Substitutions in a minibinder against archaeal endoribonuclease Nob1

Target, Nob1: MKYYIADTSLFIYRIKPPEVCITTPSVVAEIKDASSSLFFEVACSEHISIEPPNRKLRDEIEEIARKSGELEELSETDIDLLAKALEYRPLSIILTDDHHIQNIAKILNIPAEPINQKPIRETYQWINICTGCGKKVERRETCPDCGSPVRRKRERTIQS

Starting binder: QKRPPTPAFMRSMEQRYRNFMARYDYRHEEAEKEVREAEEAGEPPEDVRQLAQDNQQEIDDFARNFAAYMQAELEAFQAQ

Structure prediction before any mutation:
Amino acid sequence: MKYYIADTSLFIYRIKPPEVCITTPSVVAEIKDASSSLFFEVACSEHISIEPPNRKLRDEIEEIARKSGELEELSETDIDLLAKALEYRPLSIILTDDHHIQNIAKILNIPAEPINQKPIRETYQWINICTGCGKKVERRETCPDCGSPVRRKRERTIQS
Amino acid sequence: QKRPPTPAFMRSMEQRYRNFMARYDYRHEEAEKEVREAEEAGEPPEDVRQLAQDNQQEIDDFARNFAAYMQAELEAFQAQ
């Protein structure tokens, strides 16, 4: 039996997961848009296992990535995914388009299969939001639409 | 009560609950990390407090929405 370890792109592009599919909480947390979130909750909820990575195996991945020069190219989510795949070796298969993940998987003798989709990046920024209507605004003092106070809020933005 | 839960239905609900708990725990860990990073970056204390409040509200909403979802799924199953 094979265990498919799914990267974020599988869910963002709403690709049907294989029958035995595992992912990590950090991958799921990257699913932000409404359509992908609905797909994940409806199509995946009973067929996918969400499992936190093993800390010792994360440490092993970081060391391997450091020695191969890949560590700075891997996000914390990428390290979680690789650690989960290592946990299920030799029965694991990683689903990813990320070449850096593929490089580490090759070192670990873990098969990697492409999803054939565009990579995704997440960024954080401070925005100004109206406390009365909830709209994103440019002004710091009051909302031009309703006059309520404006406050700072930290927001995650997905870039591809 | 029209229909009692089947073992297959209960296994599905249990898996969804385990998935929820893994996501819930992760969100708490990330919320704590985010606040710590903002403090270390020297963000104004009021902004850090607001960040913590926003994060906690999102976590509470997530849990509330999950509970409502599970209840709706149980009711839909019982109505079959």
């Amino acid at each position: 039996m094979k265990y498919y370890i799914a990267d974020t792109s599988l869910f963002i592009y709403r690709i049907k997961p294989p029958e035995v599919c595992i992912t990590t909480p950090s991958v799921v947390a990257e699913i932000k848009d409404a359509s992908s979130s609905l797909f994940f909750e409806v199509a995946c909820s009973e067929h996918i296992s969400i499992e936190p990575p093993n800390r010792k195996l994360r440490d092993e991945i970081e060391e391997i990535a450091r020695k191969s020069g890949e560590l700075e190219e891997l996000s914390e989510t990428d390290i979680d995914l690789l650690a989960k795949a290592l946990e299920y070796r030799p029965l694991s298969i990683i689903l990813t388009d990320d070449h850096h993940i593929q490089n580490i998987a090759k070192i670990l003798n873990i098969p990697a299969e492409p999803i054939n989709q565009k990579p995704i990046r997440e960024t954080y920024q401070w925005i100004n939001i109206c406390t009365g209507c909830g709209k994103k605004v440019e002004r710091r003092e009051t909302c031009p639409d309703c006059g309520s106070p404006v406050r700072r809020k930290r927001e995650r933005t997905i870039q591809s | 009560q029209k229909r009692p839960p089947t073992p297959a239905f209960m296994r599905s609900m249990e898996q969804r609950y385990r998935n929820f708990m893994a996501r819930y725990d992760y969100r708490h860990e990330e919320a704590e990390k985010e606040v710590r990073e903002a403090e270390e970056a020297g963000e104004p204390p009021e902004d850090v407090r607001q960040l913590a409040q926003d994060n906690q509200q999102e976590i509470d909403d997530f849990a509330r929405n999950f509970a409502a979802y599970m209840q709706a799924e149980l009711e839909a199953f019982q109505a079959q």

Every structure described here, and every gain, loss or lack of change in binding, is a computational estimate rather than a measurement.

1. In the starting binder, the first parent, Arg16 on helix 1 rests against target Ser45 and forms a salt bridge with target Glu46. Would the binder bind better or worse after Arg16Glu? Prediction: Far worse, apparently. The candidate has no reliable placement on the target. Reversing the charge probably turns attraction to Glu46 into repulsion.

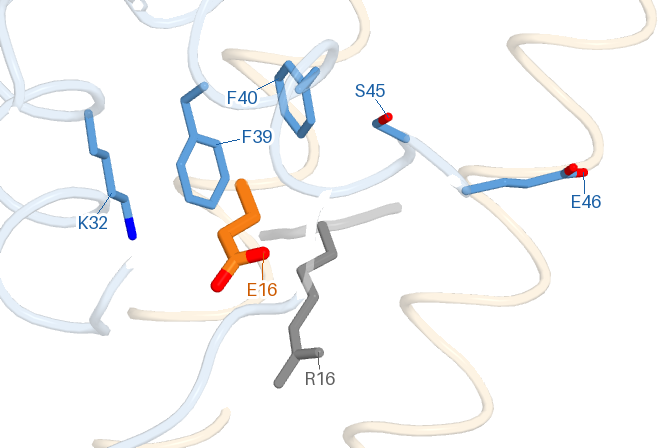
Arg16Glu with target Ser45 and Glu46, showing the old side chain in gray, the new one in orange and target residues in blue. The close-ups each come from a single predicted structure, whose polar contacts are dashed; the description keeps to bonds found in a majority of the models.

2. On helix 1, binder Gln15 grazes target Ile48 and Ser49, while binder Arg23 lies against target Val28 and Ile50 and pairs with Glu41. Is the Gln15Met, Arg23Asp candidate going to bind the target worse? Prediction: Yes, far worse. No dependable complex emerges. A short, acidic aspartate could both lose the nonpolar contacts and repel Glu41, but the two substitutions cannot be judged separately.

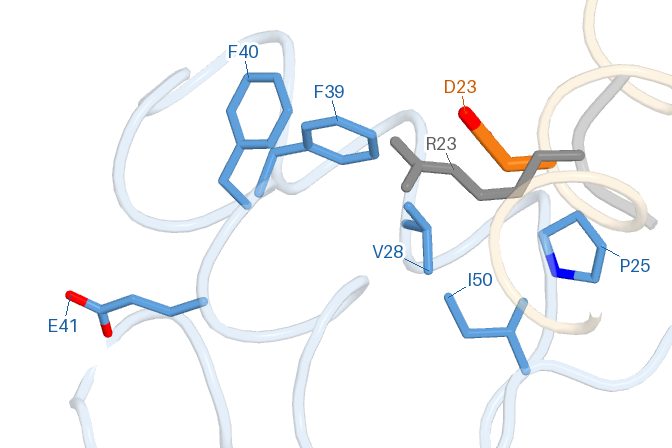
Arg23Asp with target residues including Val28, Glu41 and Ile50.

3. Binder Gln15 makes only light contact with target Ile48 and Ser49. Is binding diminished in the Gln15Gly candidate? Prediction: Yes, greatly diminished. The binder's position becomes uncertain. Such light contacts hardly explain the loss; flexible glycine may instead destabilize helix 1.

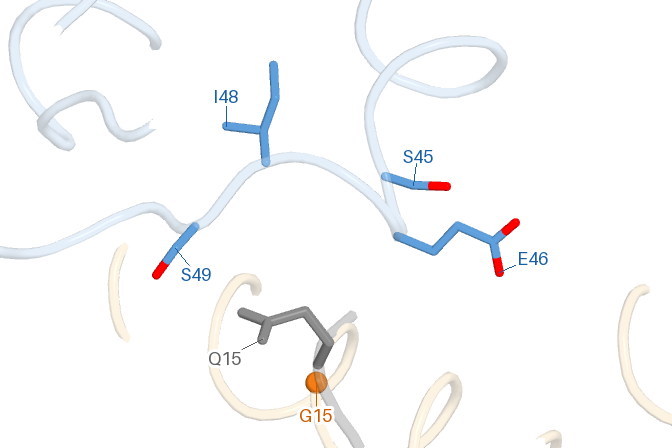
Gln15Gly overlaid on the parent's pose, with target Ile48 and Ser49.

4. Binder Tyr26, on helix 1, covers target Pro25, Ser26 and Ala29. Glu43, in a binder loop, touches target Trp126 and forms a salt bridge with target Arg152. Could Tyr26Arg with Glu43Arg give the binder a tighter hold? Prediction: No, a much looser hold. The candidate finds no convincing fit. Losing the aromatic ring, reversing the loop's charge, or both could be responsible.

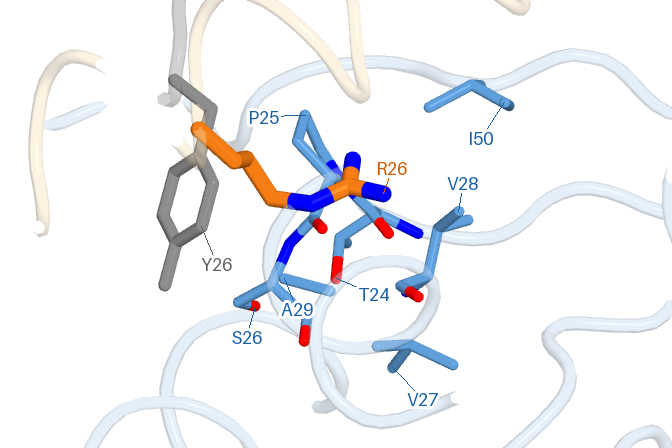
Tyr26Arg overlaid on the parent's pose, with target Pro25, Ser26 and Ala29.

5. Binder Asn19, on helix 1, hydrogen bonds to the backbone of target Ile48 and Ile50 and nestles against the latter. Binder Tyr26 meets target Pro25, Ser26 and Ala29. Would binding be better or worse after Asn19Thr and Tyr26Gln? Prediction: Much worse, it seems. No bound arrangement is trustworthy. Threonine lacks asparagine's amide and glutamine lacks tyrosine's broad ring, so either loss might matter.

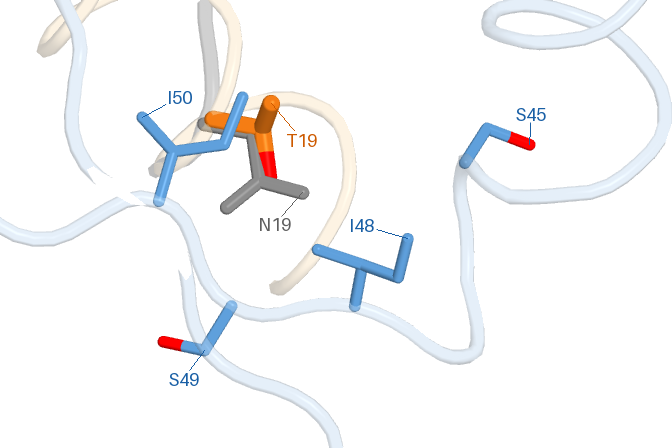
Asn19Thr overlaid on the parent's pose, with target Ile48 and Ile50.

6. Binder Ala22, on helix 1, sits against target Ile50, and binder Asp47, on helix 2, brushes target Arg152. Is the Ala22Ile, Asp47His candidate going to bind worse? Prediction: Yes, far worse. Ile22 reaches target Pro25 as well as Ile50, His47 makes no lasting contact, and the binder shifts. Binder Gln15, Arg16 and Asn19 gain interactions with target Ile48, Glu46 and Ser45, respectively. However, Asn19 loses its hydrogen bond to the Ile50 backbone, and binder Tyr26 leaves target Ser26. Added bulk may push the helix out of register, though Asp47His could contribute.

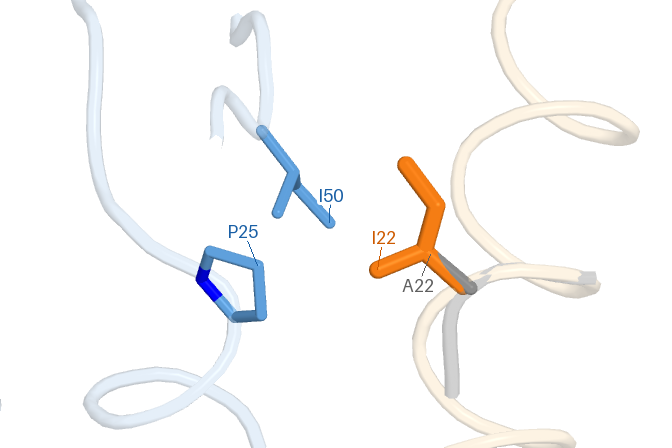
Ala22Ile with target Pro25 and Ile50, the parent overlaid on the new pose.

7. Binder Asn19 and Ala22 both touch target Ile50, and Asn19 also bonds to the target backbone. Is binding diminished in the Asn19Met, Ala22Ile candidate? Prediction: Yes, sharply diminished. The complex is too uncertain to assign contacts. Methionine cannot reproduce the amide's hydrogen bonds, and isoleucine may crowd the same patch.

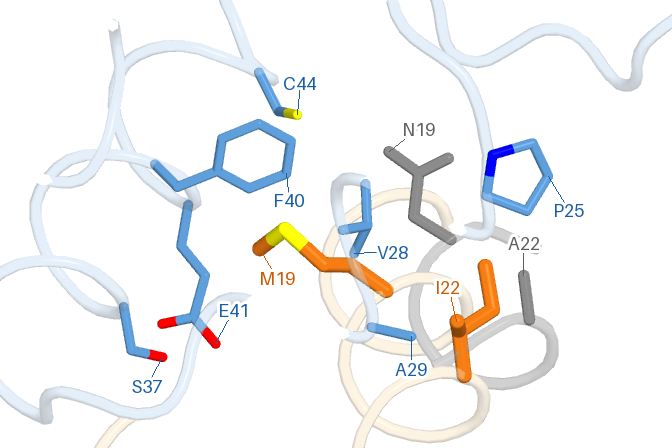
Asn19Met and Ala22Ile with target residues including Pro25, Val28 and Phe40.

8. Binder Ala22 meets target Ile50, while Glu34, farther along helix 1, leans on target Arg154. Could Ala22Ile with Glu34Asp tighten the hold? Prediction: No, it becomes much looser. No clear binding position emerges. Every candidate containing Ala22Ile has fared badly, which suggests crowding, although each carries a second substitution.

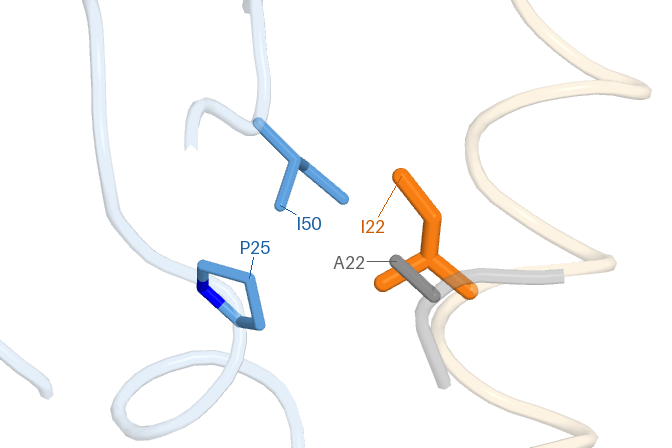
Ala22Ile with target Pro25 and Ile50.

9. Binder Glu34 contacts target Arg154, and binder Asp54, on helix 2, forms a salt bridge with target Arg151. Would the binder bind better or worse after Glu34Lys and Asp54Asn? Prediction: Better. Neither new residue keeps a consistent target contact, but the binder shifts and its Gln15 settles against target Ser49. Releasing the arginines may let helix 1 seat more favorably, so a modelled salt bridge is not always worth keeping. This candidate, with both substitutions, becomes the parent.

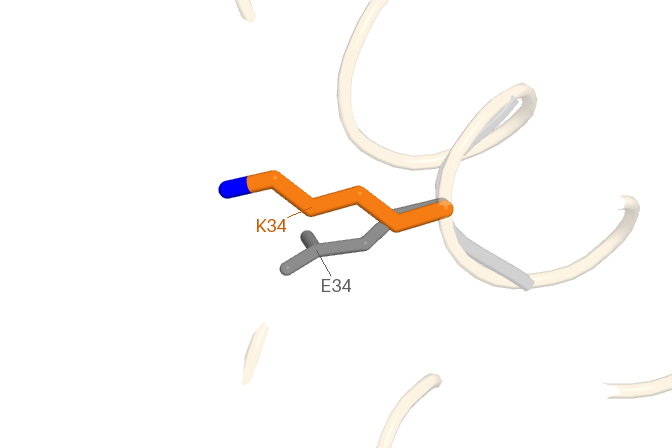
Glu34Lys with the previous parent overlaid on the new pose and no target residue close enough to draw.

10. In the new parent, binder Arg16 lies near target Arg154, another positive charge. Is the Arg16Asn candidate going to bind worse? Prediction: Yes, far worse. The binder cannot be placed with confidence. Removing a repulsion ought to help, so that contact does not explain the result. Together with Arg16Glu, it suggests that this position needs length, positive charge or both.

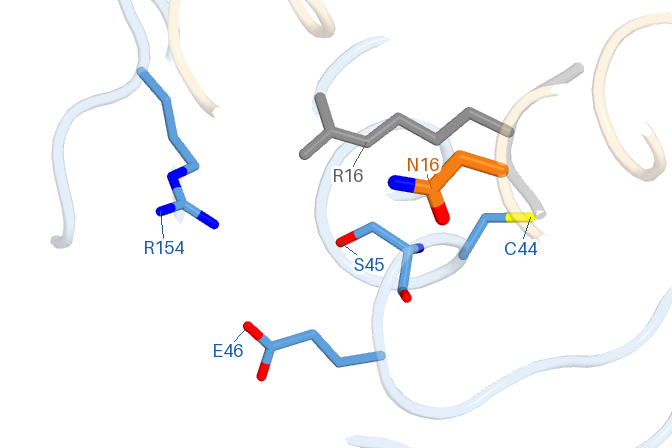
Arg16Asn with target Cys44, Ser45, Glu46 and Arg154.

11. Binder Ala22 rests on target Ile50, and binder Glu73, on helix 2, just reaches target Arg154. Is binding diminished in the Ala22Tyr, Glu73Thr candidate? Prediction: Yes, severely diminished. No credible complex forms. A large ring probably fits poorly where a methyl group sat, though an effect of Glu73Thr cannot be excluded.

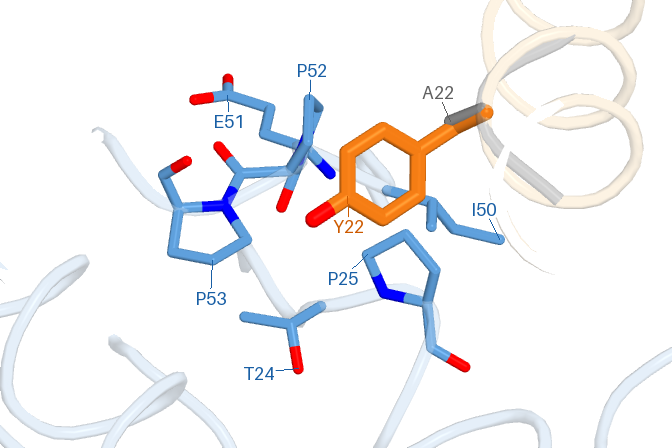
Ala22Tyr overlaid on the parent's pose, with target Pro25, Ile50 and Pro52.

12. Binder Asn19 now hydrogen bonds to the backbone of target Ser45, Ile48 and Ile50, whereas binder Glu75, on helix 2, has no regular partner on the target. Could Asn19Leu with Glu75His give a tighter hold? Prediction: No, a far looser hold. The binding geometry is unresolved. Asn19Leu is the likelier cause, since leucine's side chain cannot hydrogen bond, but this pair does not isolate it.

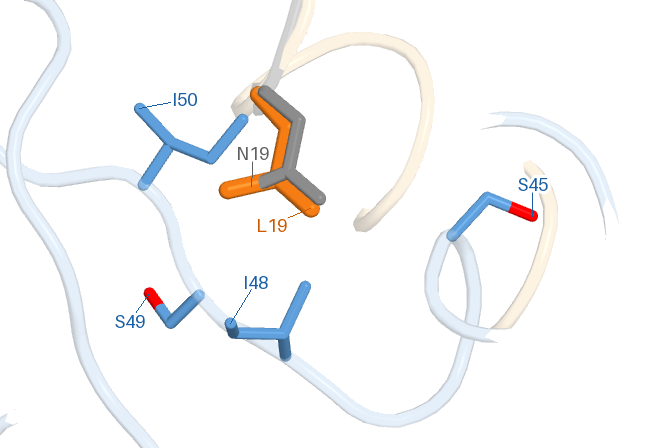
Asn19Leu overlaid on the parent's pose, with target Ser45, Ile48 and Ile50.

13. Binder Arg16 sits near the like charge of target Arg154. Binder Arg23 touches target Val28 and Ile50 and forms a salt bridge with Glu41. Would binding be better or worse after Arg16Lys and Arg23Leu? Prediction: Better. The binder shifts, with Lys16 against target Cys44 and Glu46, and Leu23 tucked among target Pro25, Val28, Phe39, Ala43 and Ile50. Binder Gln15 trades target Ser49 for Glu46, and binder Arg27 comes up against target Lys32. Leucine plausibly suits this hydrophobic pocket better than arginine, while lysine preserves a long, positive side chain near Glu46. Neither earns the credit alone, and both pass into the new parent.

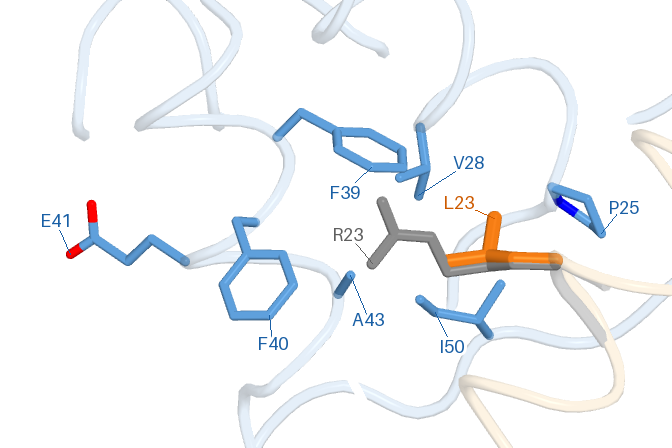
Arg23Leu with target Pro25, Val28, Phe39, Ala43 and Ile50.

14. Binder Asn19 still bonds to the backbone of target Ser45, Ile48 and Ile50. Is a candidate with only Asn19Leu going to bind worse? Prediction: Yes, far worse. It has no well-defined position on the target, and this time a single substitution is responsible. Leucine is roughly similar in shape to asparagine, so the likely cause is the loss of hydrogen bonds, which leaves polar backbone groups without partners.

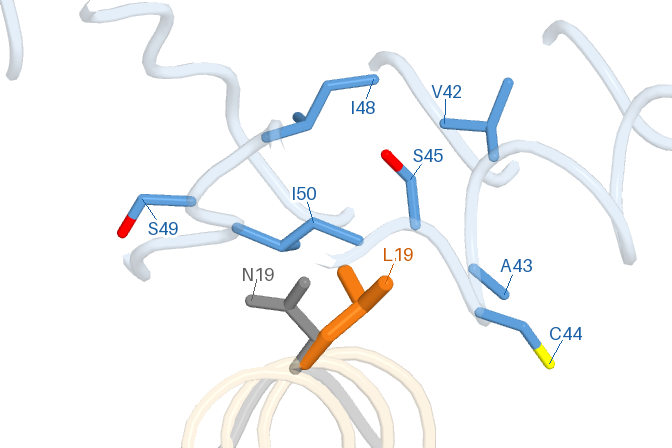
Asn19Leu overlaid on the parent's pose, with target Cys44, Ser45, Ile48 and Ile50.

15. Binder Arg27, on helix 1, presses against target Lys32, which is also positive. Is binding diminished in the Arg27Met candidate? Prediction: No; it is enhanced. Met27 only skims Lys32, so the gain probably comes from relieving charge repulsion rather than from new packing. This candidate becomes the parent.

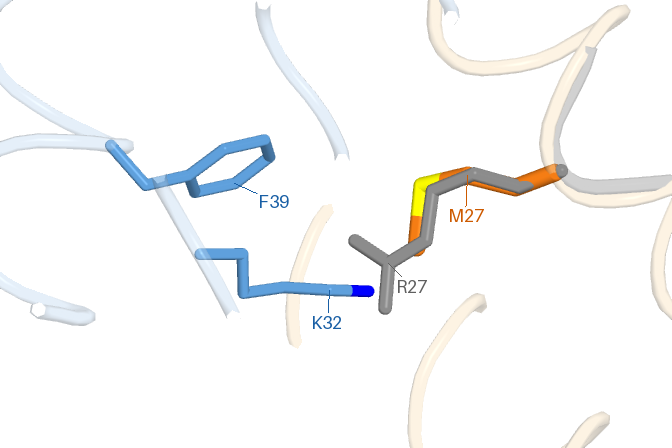
Arg27Met with target Lys32 and Phe39.

16. Binder Ala22 remains against target Ile50. Could Ala22Leu give the binder a tighter hold? Prediction: No, a looser hold. Leu22 contacts target Pro52 instead of Ile50. The longer side chain apparently cannot use alanine's snug spot, consistent with the candidates that carry isoleucine or tyrosine here.

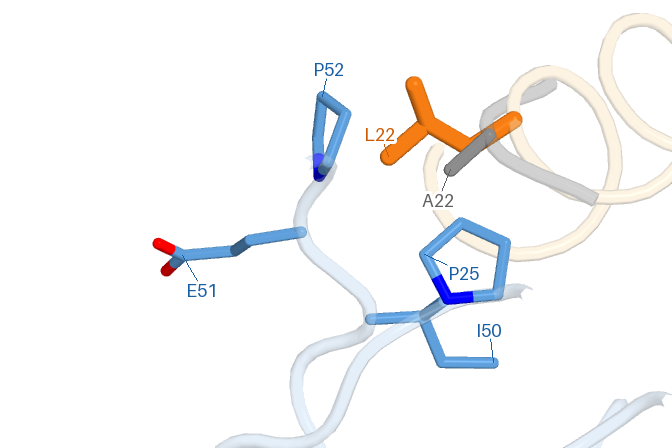
Ala22Leu with target Pro25, Ile50, Glu51 and Pro52.

17. Binder Tyr69, on helix 2, lies across target Phe40 and Cys44. Would the binder bind better or worse after Tyr69Phe? Prediction: Neither, it should be similar. Phe69 keeps both contacts, and binder Lys16 gains a salt bridge with target Glu46. The ring seems to do the work, with little help from the hydroxyl. The parent keeps Tyr69.

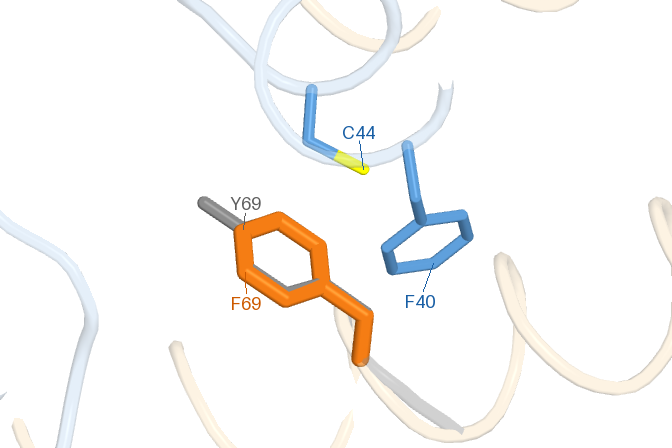
Tyr69Phe with target Phe40 and Cys44, the parent overlaid on the new pose.

18. Binder Asn65, on helix 2, touches target Phe40. Is the Asn65Leu candidate going to bind worse? Prediction: No, about equally. Leu65 meets the same ring, suggesting that this position accepts a polar or nonpolar side chain of about this size. The parent keeps Asn65.

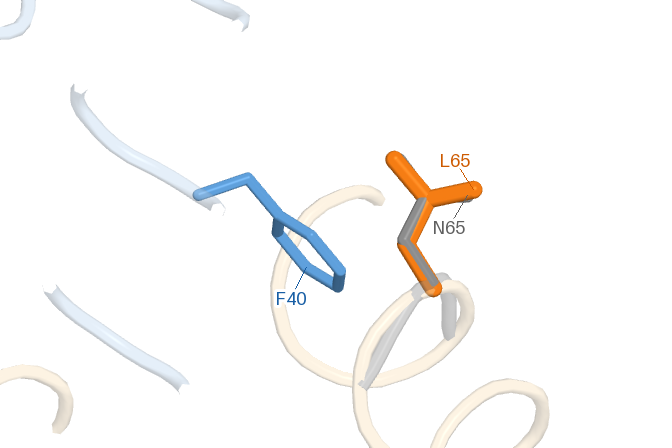
Asn65Leu with target Phe40.

The best design overall is candidate 15, which carries Arg16Lys, Arg23Leu, Arg27Met, Glu34Lys and Asp54Asn and is predicted to bind far better than the starting binder.

Final binder: QKRPPTPAFMRSMEQKYRNFMALYDYMHEEAEKKVREAEEAGEPPEDVRQLAQNNQQEIDDFARNFAAYMQAELEAFQAQ

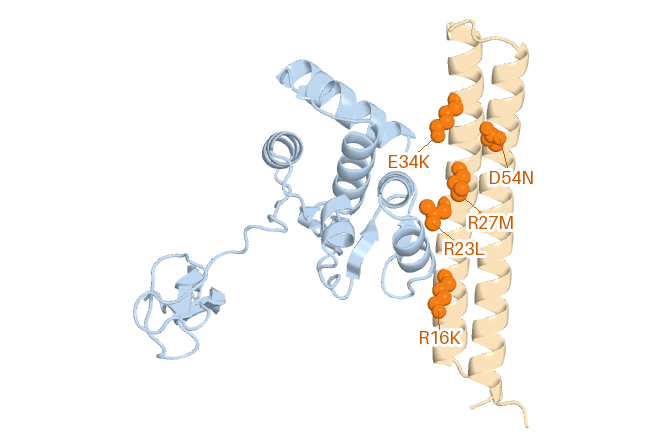
The final complex, with the target in pale blue, the binder in pale orange and side chains that differ from the start as orange spheres.

The predictions favor a binder whose first helix combines backbone hydrogen bonds with close hydrophobic packing. Binder Asn19 supplies the amide that engages target Ser45, Ile48 and Ile50. Binder position 22 is best kept small against Ile50, and leucine at 23 suits the pocket lined by target Pro25, Val28, Phe39, Ala43 and Ile50. A long, positive side chain is favored at 16, near target Glu46, and an uncharged one at 27, beside target Lys32. Binder Gln15 is worth keeping, as is probably Tyr26, although that ring is only ever replaced alongside another substitution.

On helix 2, binder Phe62, Asn65, Phe66 and Tyr69 cover the target's Phe39, Phe40, Ala43 and Cys44, with leucine tolerated at 65 and phenylalanine at 69. Binder Ser12 hydrogen bonds to target Glu46, and binder Glu58 pairs with target Lys32. The roles of positions 12, 58, 62 and 66 rest on the modelled structure alone.

The predictions argue against glycine at binder position 15, an acidic or short side chain at 16, loss of the amide at 19, bulk at 22, positive charge at 27 and, less certainly, aspartate at 23. They do not require the starting contacts with target Arg151, Arg152 and Arg154.